The surface this antibody Fv covers on Csm2, a CRISPR system protein from Staphylococcaceae, is mostly helical. One stretch is rich in acidic side chains, another mixes charged and hydrophobic ones, and a strand near the N-terminus completes the site.

Target sequence: MILAKTKSGKTIDLTFAHEIVKNNVKNVKDRRGREKQVLFNGLTTSKLRNLMEQVNRLYTIAFNSNEDQLNEEFIDELEYLKIKFYYEAGREKSVDEFLKKTLMFPIIDRVIQKESKKFFLDYCKYFEALVAYAKYYQKED

Starting design: VH: QITLKESGPTLVKPTQTLTLTCTFSGFSLTTDGMQVSWIRQPPGKALEWLASIRSSDRKIYNPSLKSRLTVTKDTSKNQVVLTMTNMDPVDTATYYCARKYRGLIGYWGQGTLVTVSS VL: DIQMTQSPSSLSTSVGDRVTITCRASQDILRNVAWYQQKPGKAPKLLIYDADTLESGVASRFSGSGSGTDFTFTISSLQPEDVATYFCQQYINMRLTFGQGTKLEIK

Structure prediction before any mutation:
């Protein structure tokens, strides 16, 4: 799975998902002096799962298609997904940081431009990997 | 063989409306994801995208020119029509229609030079 | 809008020389850049897409590289028929933008 490359030439794939999550973990102390891990300056697993659930609605539609070409109605849903992500980023700085550092908007734009089921399904795998690594590094259910 | 050809007036006066027709063959605008785009090039200057129309009749316009542009299609005739209002001498350019598919513009018409002068 | 800044604006060199043209995007466009050749009085011809993929039927002396914001187009050994204007184009989104072009001439 190769979604794209970054400015530095790194391949955006499942390995990149691991690296970007790992590199955005901080150890901080709560008000009682206990250590905890914070991702993307405050991103919770609950917020991340909420973003992923918006993608999952589209996953089922694309997976059940027997053609690689995404139709116009599906492309419109992807444009609307971007609007929902901008809305969530505007409400929460941790969501904004997450979406920017993981290159969510450029990748969604690429899927829309290619109009390809394969690219969209690879994007879904990338997002699932981000969620899995976030859960792993947070040490909290 | 995929071909596109622009037709319409080559001379228009300031304030007039330009109407250009793109006639194409070798592909159908009924195919999902297929687009026809209009692009212009002033003499000696960079190309400028104007508008695109998709198989679904969805239209996308250059925001800086949106108020002046209309694009329509006639799928049965394999034609796309561009209308641009209130022409000005700065709009003098070669106008191209082109096929866009999956983000790429691989097939261009030969272009038509439109001169705007009194 | 995403601006594509191309350099140099013109270039004069000899047959057999290596030619390098650069293009910089105003924001990250991943690999969504195409390179075109345009001869006088003719429509543009697609040479390279996805930054480094050669279009079918295009000579192997043409190549491209880069990702993110900085992209390079190379002719390994200039031929007389390569006299043209070359330009880049971004297509990460539906609002296409083009570089201003590089006019290539032979001394």
């Amino acid at each position: 799975m190769i979604l794209a490359k970054t400015k530095s030439g790194k391949t955006i794939d499942l390995t990149f998902a691991h690296e970007i999550v790992k590199n955005n973990v901080k150890n901080v102390k709560d008000r009682r002096g206990r250590e905890k891990q914070v991702l993307f300056n405050g991103l919770t697993t609950s917020k991340l799962r909420n973003l992923m659930e918006q993608v999952n609605r589209l996953y089922t539609i694309a997976f059940n298609s027997n053609e690689d070409q995404l139709n116009e109605e599906f492309i419109d849903e992807l444009e609307y997904l971007k609007i929902k992500f901008y809305y969530e980023a505007g409400r929460e700085k941790s969501v904004d940081e997450f979406l920017k550092k993981t290159l969510m908007f450029p990748i969604i734009d690429r899927v829309i431009q290619k109009e390809s089921k394969k690219f969209f399904l690879d994007y879904c795998k990338y997002f699932e990997a981000l969620v899995a690594y976030a859960k792993y590094y947070q040490k909290e259910d | 063989q995929i071909t596109l050809k622009e037709s319409g007036p080559t001379l228009v006066k300031p304030t007039q409306t330009l109407t250009l027709t793109c006639t194409f063959s070798g592909f159908s605008l009924t195919t999902d994801g297929m687009q026809v785009s209009w692009i212009r090039q002033p003499p000696g200057k960079a190309l400028e995208w104007l508008a695109s129309i998709r198989s679904s009749d969805r239209k996308i316009y250059n925001p800086s020119l949106k108020s002046r542009l209309t694009v329509t299609k006639d799928t049965s005739k394999n034609q796309v029509v561009l209308t641009m209002t209130n022409m000005d001498p700065v709009d003098t350019a070669t106008y191209y229609c082109a096929r866009k598919y999956r983000g790429l513009i691989g097939y261009w018409g030969q272009g038509t030079l439109v001169t705007v002068s009194s | 809008d995403i601006q594509m800044t191309q350099s140099p604006s013109s270039l004069s060199t000899s047959v057999g020389d290596r030619v390098t043209i650069t293009c910089r995007a105003s924001q990250d466009i991943l690999r969504n850049v195409a390179w075109y050749q345009q001869k006088p009085g003719k429509a543009p011809k697609l040479l390279i897409y996805d930054a480094d993929t050669l279009e079918s039927g295009v000579a192997s002396r043409f190549s491209g590289s880069g990702s993110g914001t900085d992209f390079t187009f190379t002719i390994s050994s200039l031929q007389p028929e390569d006299v043209a204007t070359y330009f880049c184009q971004q297509y990460i989104n539906m609002r296409l933008t083009f570089g201003q072009g590089t006019k290539l001439e032979i001394k």

Every structure and outcome here is computed, and none has been checked by experiment. HC and LC mark the binder's heavy and light chains, numbered sequentially along each, and unmarked residues belong to the target. Each step edits the best design so far, the working design, and is compared with it.

## Step 1: LC 32 and 91

We begin with LC Asn32→Leu/Tyr91→His. The asparagine hydrogen-bonds to Arg110, and the tyrosine's backbone to Gln113. Computed binding goes down sharply, and the variant cannot be placed reliably. Leucine's inability to bond with Arg110 may contribute, but either edit could be responsible.

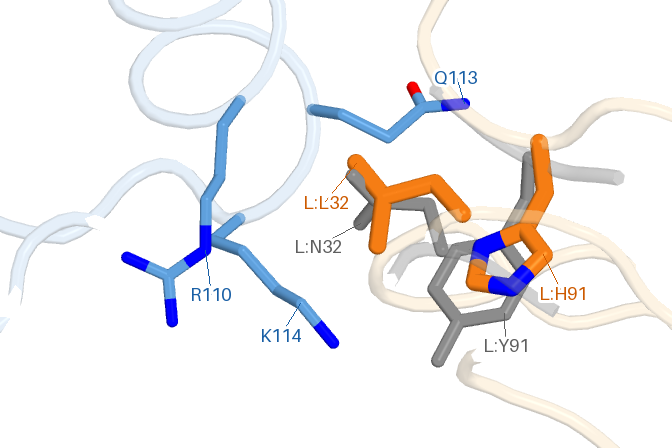
LC Asn32→Leu/Tyr91→His beside Arg110, Gln113 and Lys114, with old side chains gray, new ones orange and target residues blue. In every panel, a dashed line is a polar contact in that particular model; the discussion ignores those that don't recur across predictions.

## Step 2: HC 54 and 103, LC 91

Now take HC Arg54→Asn/HC Gly103→Ala/LC Tyr91→Arg. HC Arg54 forms salt bridges with Glu72 and Glu115, while the other two bond to Gln113 through their backbones. The variant is predicted to bind far worse. Its pose is uncertain, and lost charge pairing is one plausible cause.

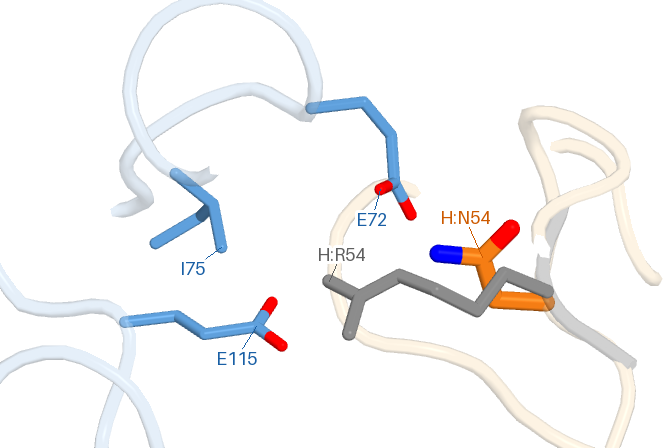
HC Arg54→Asn near Glu72, Ile75 and Glu115, overlaid on the working design's pose.

## Step 3: LC 50 and 94

LC Asp50→Glu/Met94→Lys replaces an aspartate paired with Lys114 and a methionine that grazes Ile112, Gln113 and Glu115. This is computed to be strongly unfavorable, with no dependable structure. The longer acid may fit poorly, or lysine may be unwelcome beside the hydrophobic Ile112.

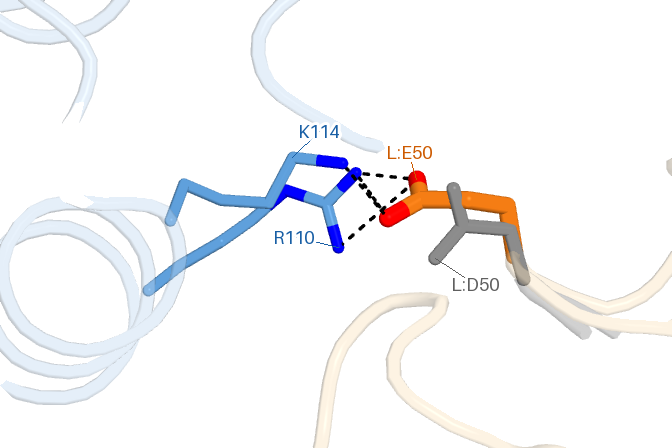
LC Asp50→Glu with Arg110 and Lys114.

## Step 4: LC 30 and 92

In LC Leu30→Asp/Ile92→Leu, the original leucine rests against Ala4, Pro106 and Arg110, and the isoleucine against Pro106 and Asp109. The pair comes out far behind in the prediction. The new contacts are unclear, but putting a charge against alanine and proline is probably costly.

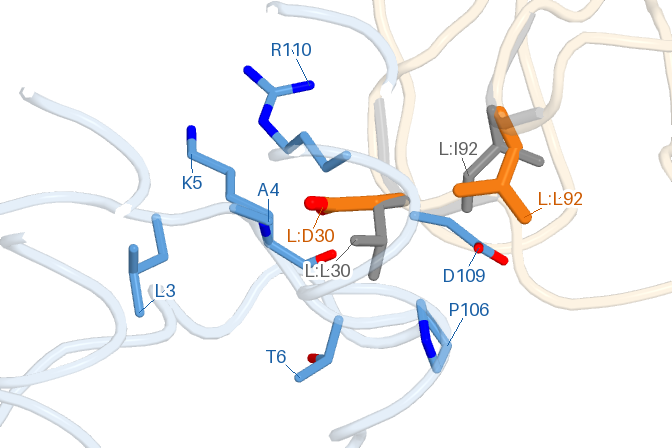
LC Leu30→Asp/Ile92→Leu near Ala4, Pro106, Asp109 and Arg110, superimposed on the working design's pose.

## Step 5: LC 91

What about LC Tyr91→His alone, at the residue whose backbone bonds to Gln113? It is predicted to destabilize the complex severely, leaving no clear pose. Histidine has the same backbone, so that contact does not explain the loss.

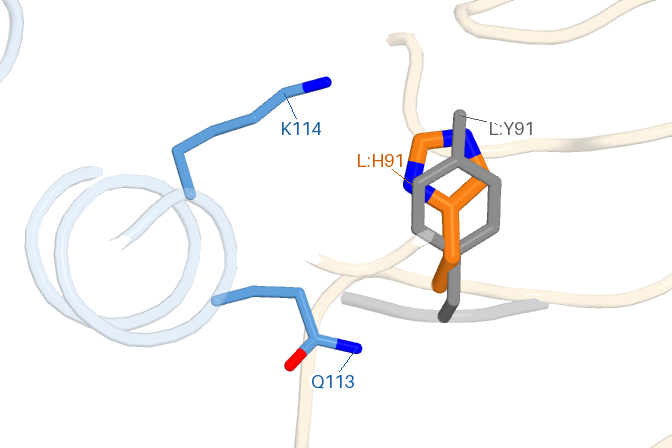
LC Tyr91→His beside Gln113 and Lys114.

## Step 6: HC 100, LC 91

HC Lys100→Gln/LC Tyr91→His changes two neighbors of Gln113: the lysine brushes it, and the tyrosine's backbone bonds to it. Computed binding drops steeply, and the placement is unreliable. The glutamine evidently fails to rescue the histidine.

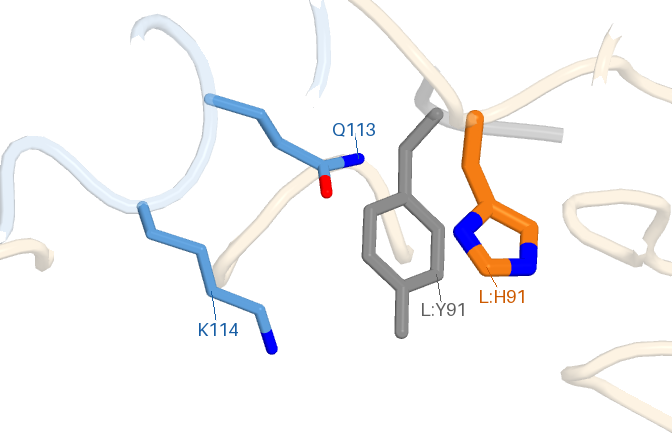
LC Tyr91→His with Gln113 and Lys114.

## Step 7: LC 91 and 94

Next comes LC Tyr91→Arg/Met94→Leu, changing that same tyrosine and the methionine lying loosely by Ile112, Gln113 and Glu115. The prediction puts it far behind. Without a trustworthy structure, we cannot say which edit is responsible.

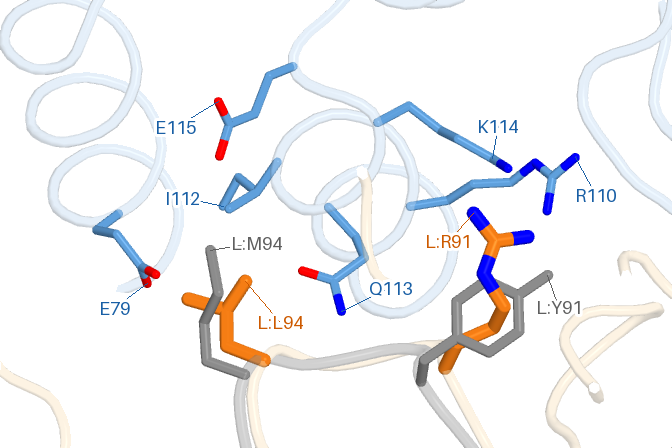
LC Tyr91→Arg/Met94→Leu near Ile112, Gln113 and Lys114, laid onto the working design's pose.

## Step 8: HC 102

HC Arg102→Asp reverses the charge of a CDR-H3 residue that pairs with Asp68 and leans on Lys114. The edit is computed to be unfavorable. No firm pose emerges, but a salt bridge has probably given way to repulsion between acids.

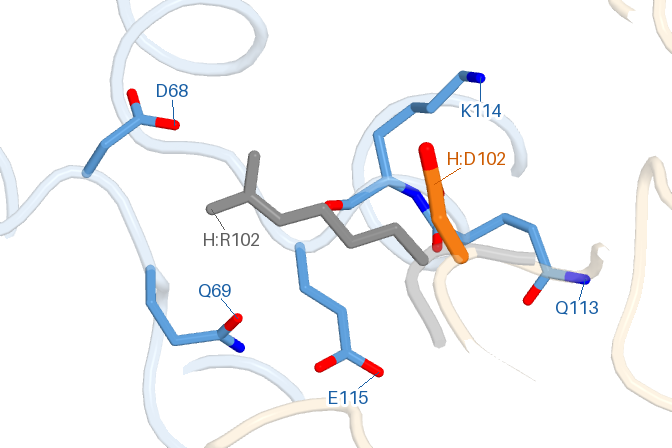
HC Arg102→Asp near Asp68, Lys114 and Glu115, overlaid on the working design's pose.

## Step 9: HC 58

Over in CDR-H2, HC Arg58→Trp replaces the salt-bridge partner of Asp76. This variant is predicted to bind much worse, and its position is unresolved. A bulky, neutral ring seems a poor match for this acidic helix.

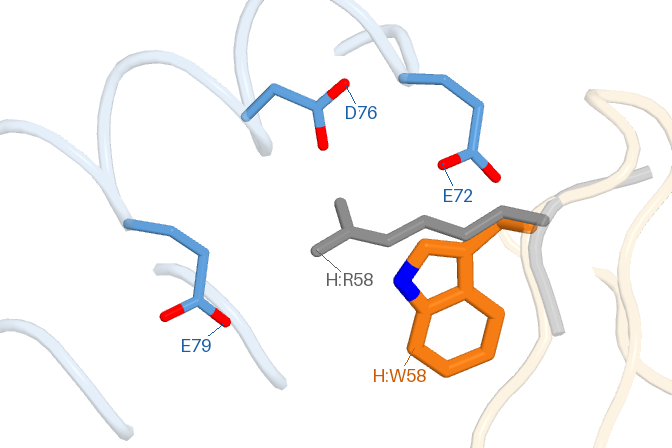
HC Arg58→Trp by Glu72, Asp76 and Glu79, set on the working design's pose.

## Step 10: HC 102

With HC Arg102→Glu, a longer acid replaces the arginine that meets Asp68 and Lys114. Computed binding goes far down, without a reliable pose. Both acids lose here, which suggests that the trouble is charge more than reach.

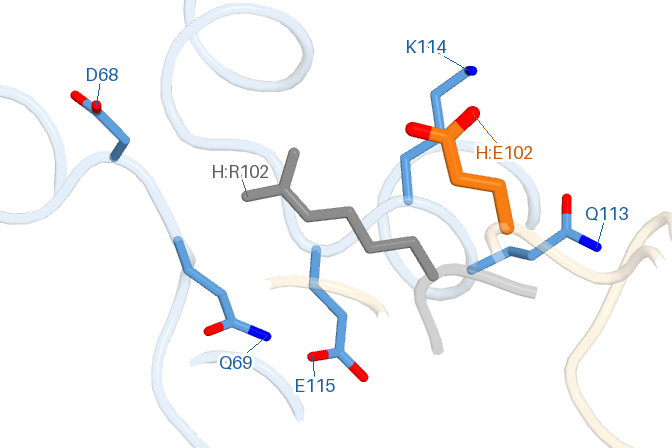
HC Arg102→Glu with Asp68, Lys114 and Glu115.

## Step 11: HC 33, LC 91

Consider HC Gly33→Val/LC Tyr91→Phe. The glycine skims Gln69, Glu72 and Glu115, and the tyrosine's backbone bonds to Gln113. Together the edits are predicted to destabilize the complex greatly. The geometry is uncertain, so valine crowding its neighbors and the missing hydroxyl both remain possible causes.

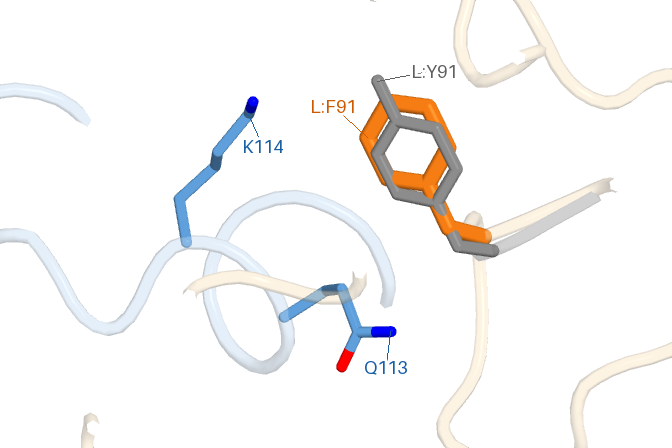
LC Tyr91→Phe near Gln113 and Lys114, superimposed on the working design's pose.

## Step 12: HC 102, LC 31 and 92

Here we have HC Arg102→Gly/LC Arg31→Glu/LC Ile92→Asn. HC Arg102 pairs with Asp68, LC Arg31 lies against Lys5 near Arg110, and LC Ile92 contacts Pro106 and Asp109. The combination is computed to be highly unfavorable and has no settled pose. Giving up both a salt bridge and hydrophobic packing could account for that.

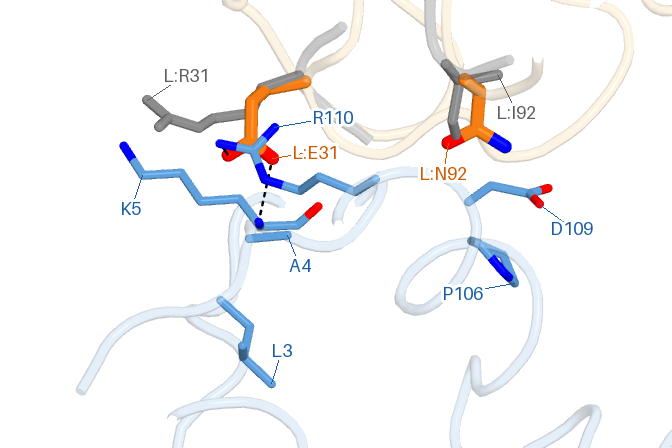
LC Arg31→Glu/Ile92→Asn among Lys5, Pro106, Asp109 and Arg110.

## Step 13: LC 31

LC Arg31→Glu now appears alone, replacing the arginine that touches Lys5 and sits near the similarly charged Arg110. Computed binding goes up, and the edit enters the working design. The glutamate forms a salt bridge with Arg110 and nestles against Ala4 and Lys5, while LC Ile92 trades its Pro106 contact for Arg110. Turning repulsion into attraction is the likely reason, a benefit apparently masked by the other edits in step 12.

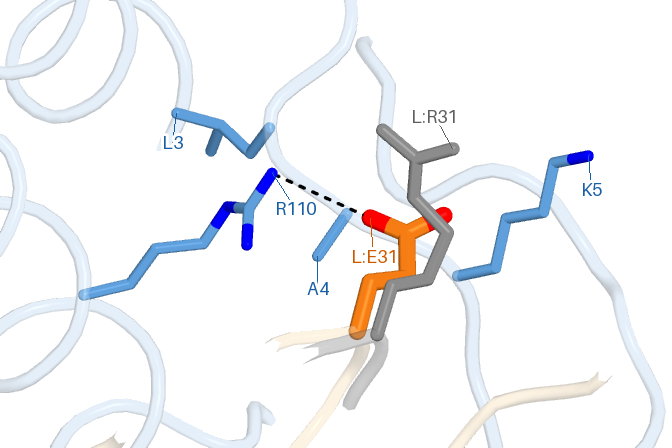
LC Arg31→Glu beside Ala4, Lys5 and Arg110.

## Step 14: HC 33 and 54, LC 92

In HC Gly33→Ser/HC Arg54→Tyr/LC Ile92→Val, the glycine just reaches Gln69 and Glu115, the arginine bridges Glu72 and Glu115, and the isoleucine meets Asp109 and Arg110. The trio comes out far behind in the prediction, with no credible placement. As in step 2, I suspect the lost salt bridges, though neither step isolates them.

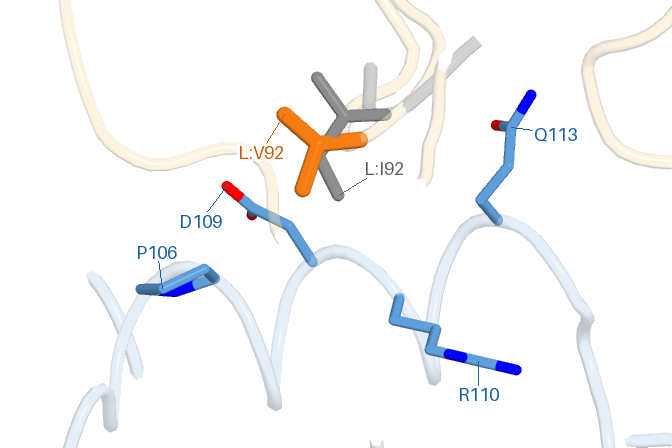
LC Ile92→Val with Pro106, Asp109 and Arg110.

## Step 15: LC 92 and 93

LC Ile92→Thr/Asn93→Leu alters adjacent CDR-L3 residues, the first resting on Asp109 and Arg110, the second bonding to Gln113 through its backbone. The variant is predicted to bind far worse. Its contacts cannot be read reliably, but the smaller, polar threonine may pack less well.

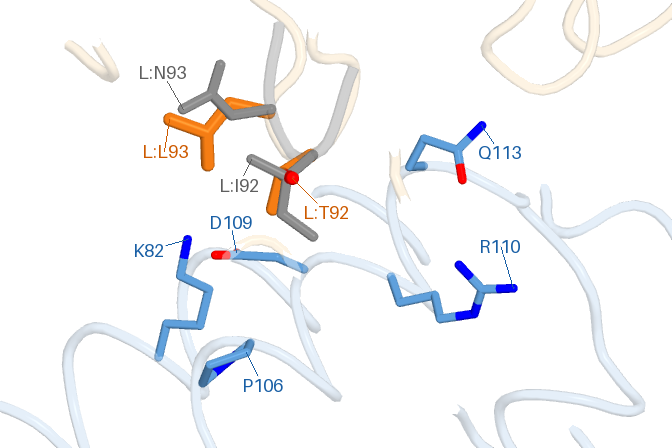
LC Ile92→Thr/Asn93→Leu near Lys82, Asp109, Arg110 and Gln113.

## Step 16: LC 32 and 91

With LC Asn32→Thr/Tyr91→Met, we change the asparagine bonded to Arg110 and a tyrosine that now only grazes Gln113. The pair is predicted to stabilize the complex, and both edits join the working design.

Threonine leans on Arg110, while methionine makes slight contact with Gln113 and Lys114. Elsewhere, HC Lys100 gains a hydrogen bond to Gln113, LC Ile92 regains Pro106, LC Glu31 shifts its packing from Lys5 to Arg110, and HC Tyr101 loses its bond to Gln69. The benefit may lie in this wider adjustment, and neither edit can take sole credit.

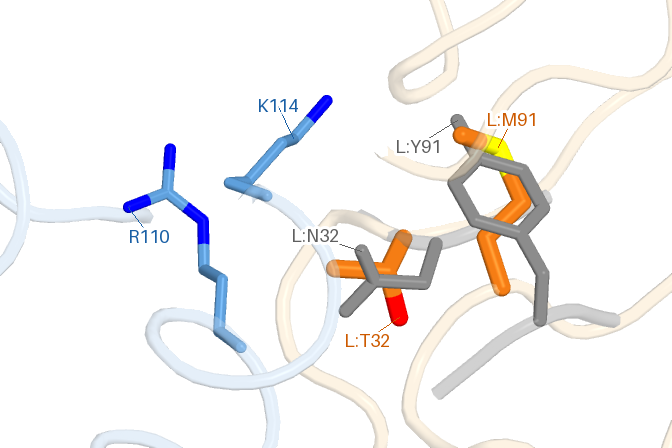
LC Asn32→Thr/Tyr91→Met beside Arg110 and Lys114.

## Step 17: HC 100, LC 32 and 94

HC Lys100→Ile/LC Thr32→Asn/LC Met94→Phe replaces the lysine bonded to Gln113, the threonine on Arg110, and the methionine brushing Glu79, Ile112 and Gln113. Computed binding goes up markedly, and all three edits are kept.

Phenylalanine settles against Ile75 and Ile112. The restored asparagine hydrogen-bonds to Arg110 and also contacts Gln113, while HC Ile100 has no lasting target contact. HC Tyr101 recovers its bond to Gln69, although LC Ser67 loses one to the Thr6 backbone. An aromatic ring covering two isoleucines is an appealing explanation, but the edits arrive together.

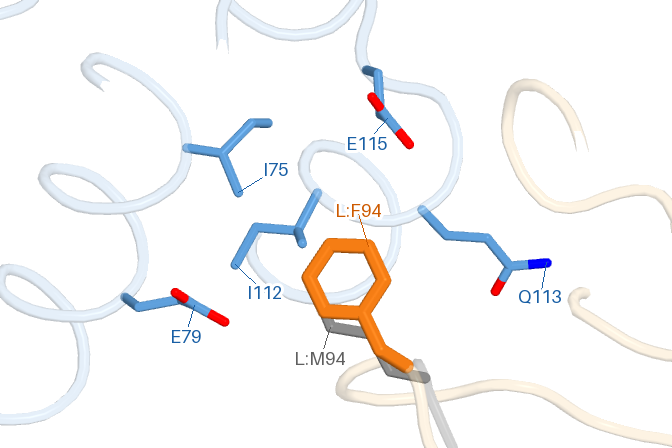
LC Met94→Phe with Ile75, Glu79 and Ile112.

## What this surface wants

The best design overall comes from step 17: VH: QITLKESGPTLVKPTQTLTLTCTFSGFSLTTDGMQVSWIRQPPGKALEWLASIRSSDRKIYNPSLKSRLTVTKDTSKNQVVLTMTNMDPVDTATYYCARIYRGLIGYWGQGTLVTVSS VL: DIQMTQSPSSLSTSVGDRVTITCRASQDILENVAWYQQKPGKAPKLLIYDADTLESGVASRFSGSGSGTDFTFTISSLQPEDVATYFCQQMINFRLTFGQGTKLEIK

It differs from the start by HC Lys100→Ile/LC Arg31→Glu/LC Tyr91→Met/LC Met94→Phe, and is predicted to bind far better, in a confidently modelled pose.

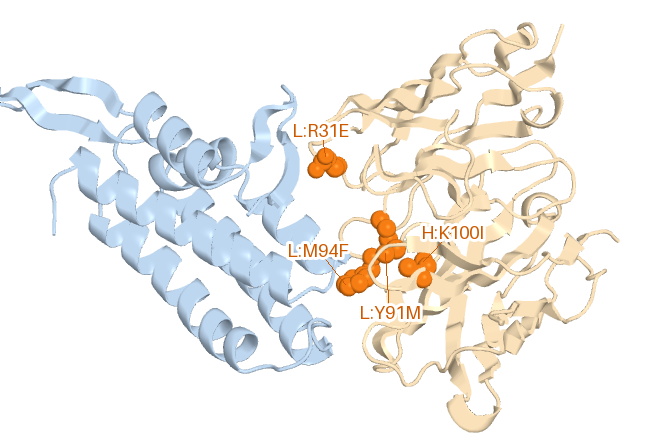
The whole final complex, with the target pale blue, the binder pale orange and side chains that differ from the start as orange spheres.

The predictions favor matching charge region by region. Arginines at HC 54, 58 and 102 face the acidic Asp68, Glu72, Asp76, Glu79 and Glu115. Acids at LC 31 and 50 face the basic Arg110 and Lys114, and LC Glu31 is the only gain traced to a single edit. Hydrogen bonds tie HC Tyr101 to Gln69, the HC Gly103 backbone to Gln113, and LC Asn32 to Arg110.

They also favor hydrophobic side chains for packing, though the evidence comes from combined edits: LC Leu30 by Ala4 and Pro106, LC Ile92 by Asp109, and LC Phe94 over Ile75 and Ile112. Methionine is accommodated at LC 91.

The clearest things to avoid are acids at HC 102, tryptophan at HC 58 and histidine at LC 91. More tentatively, the predictions argue against removing HC Arg54, placing arginine at LC 91, or making LC 30 or 92 polar.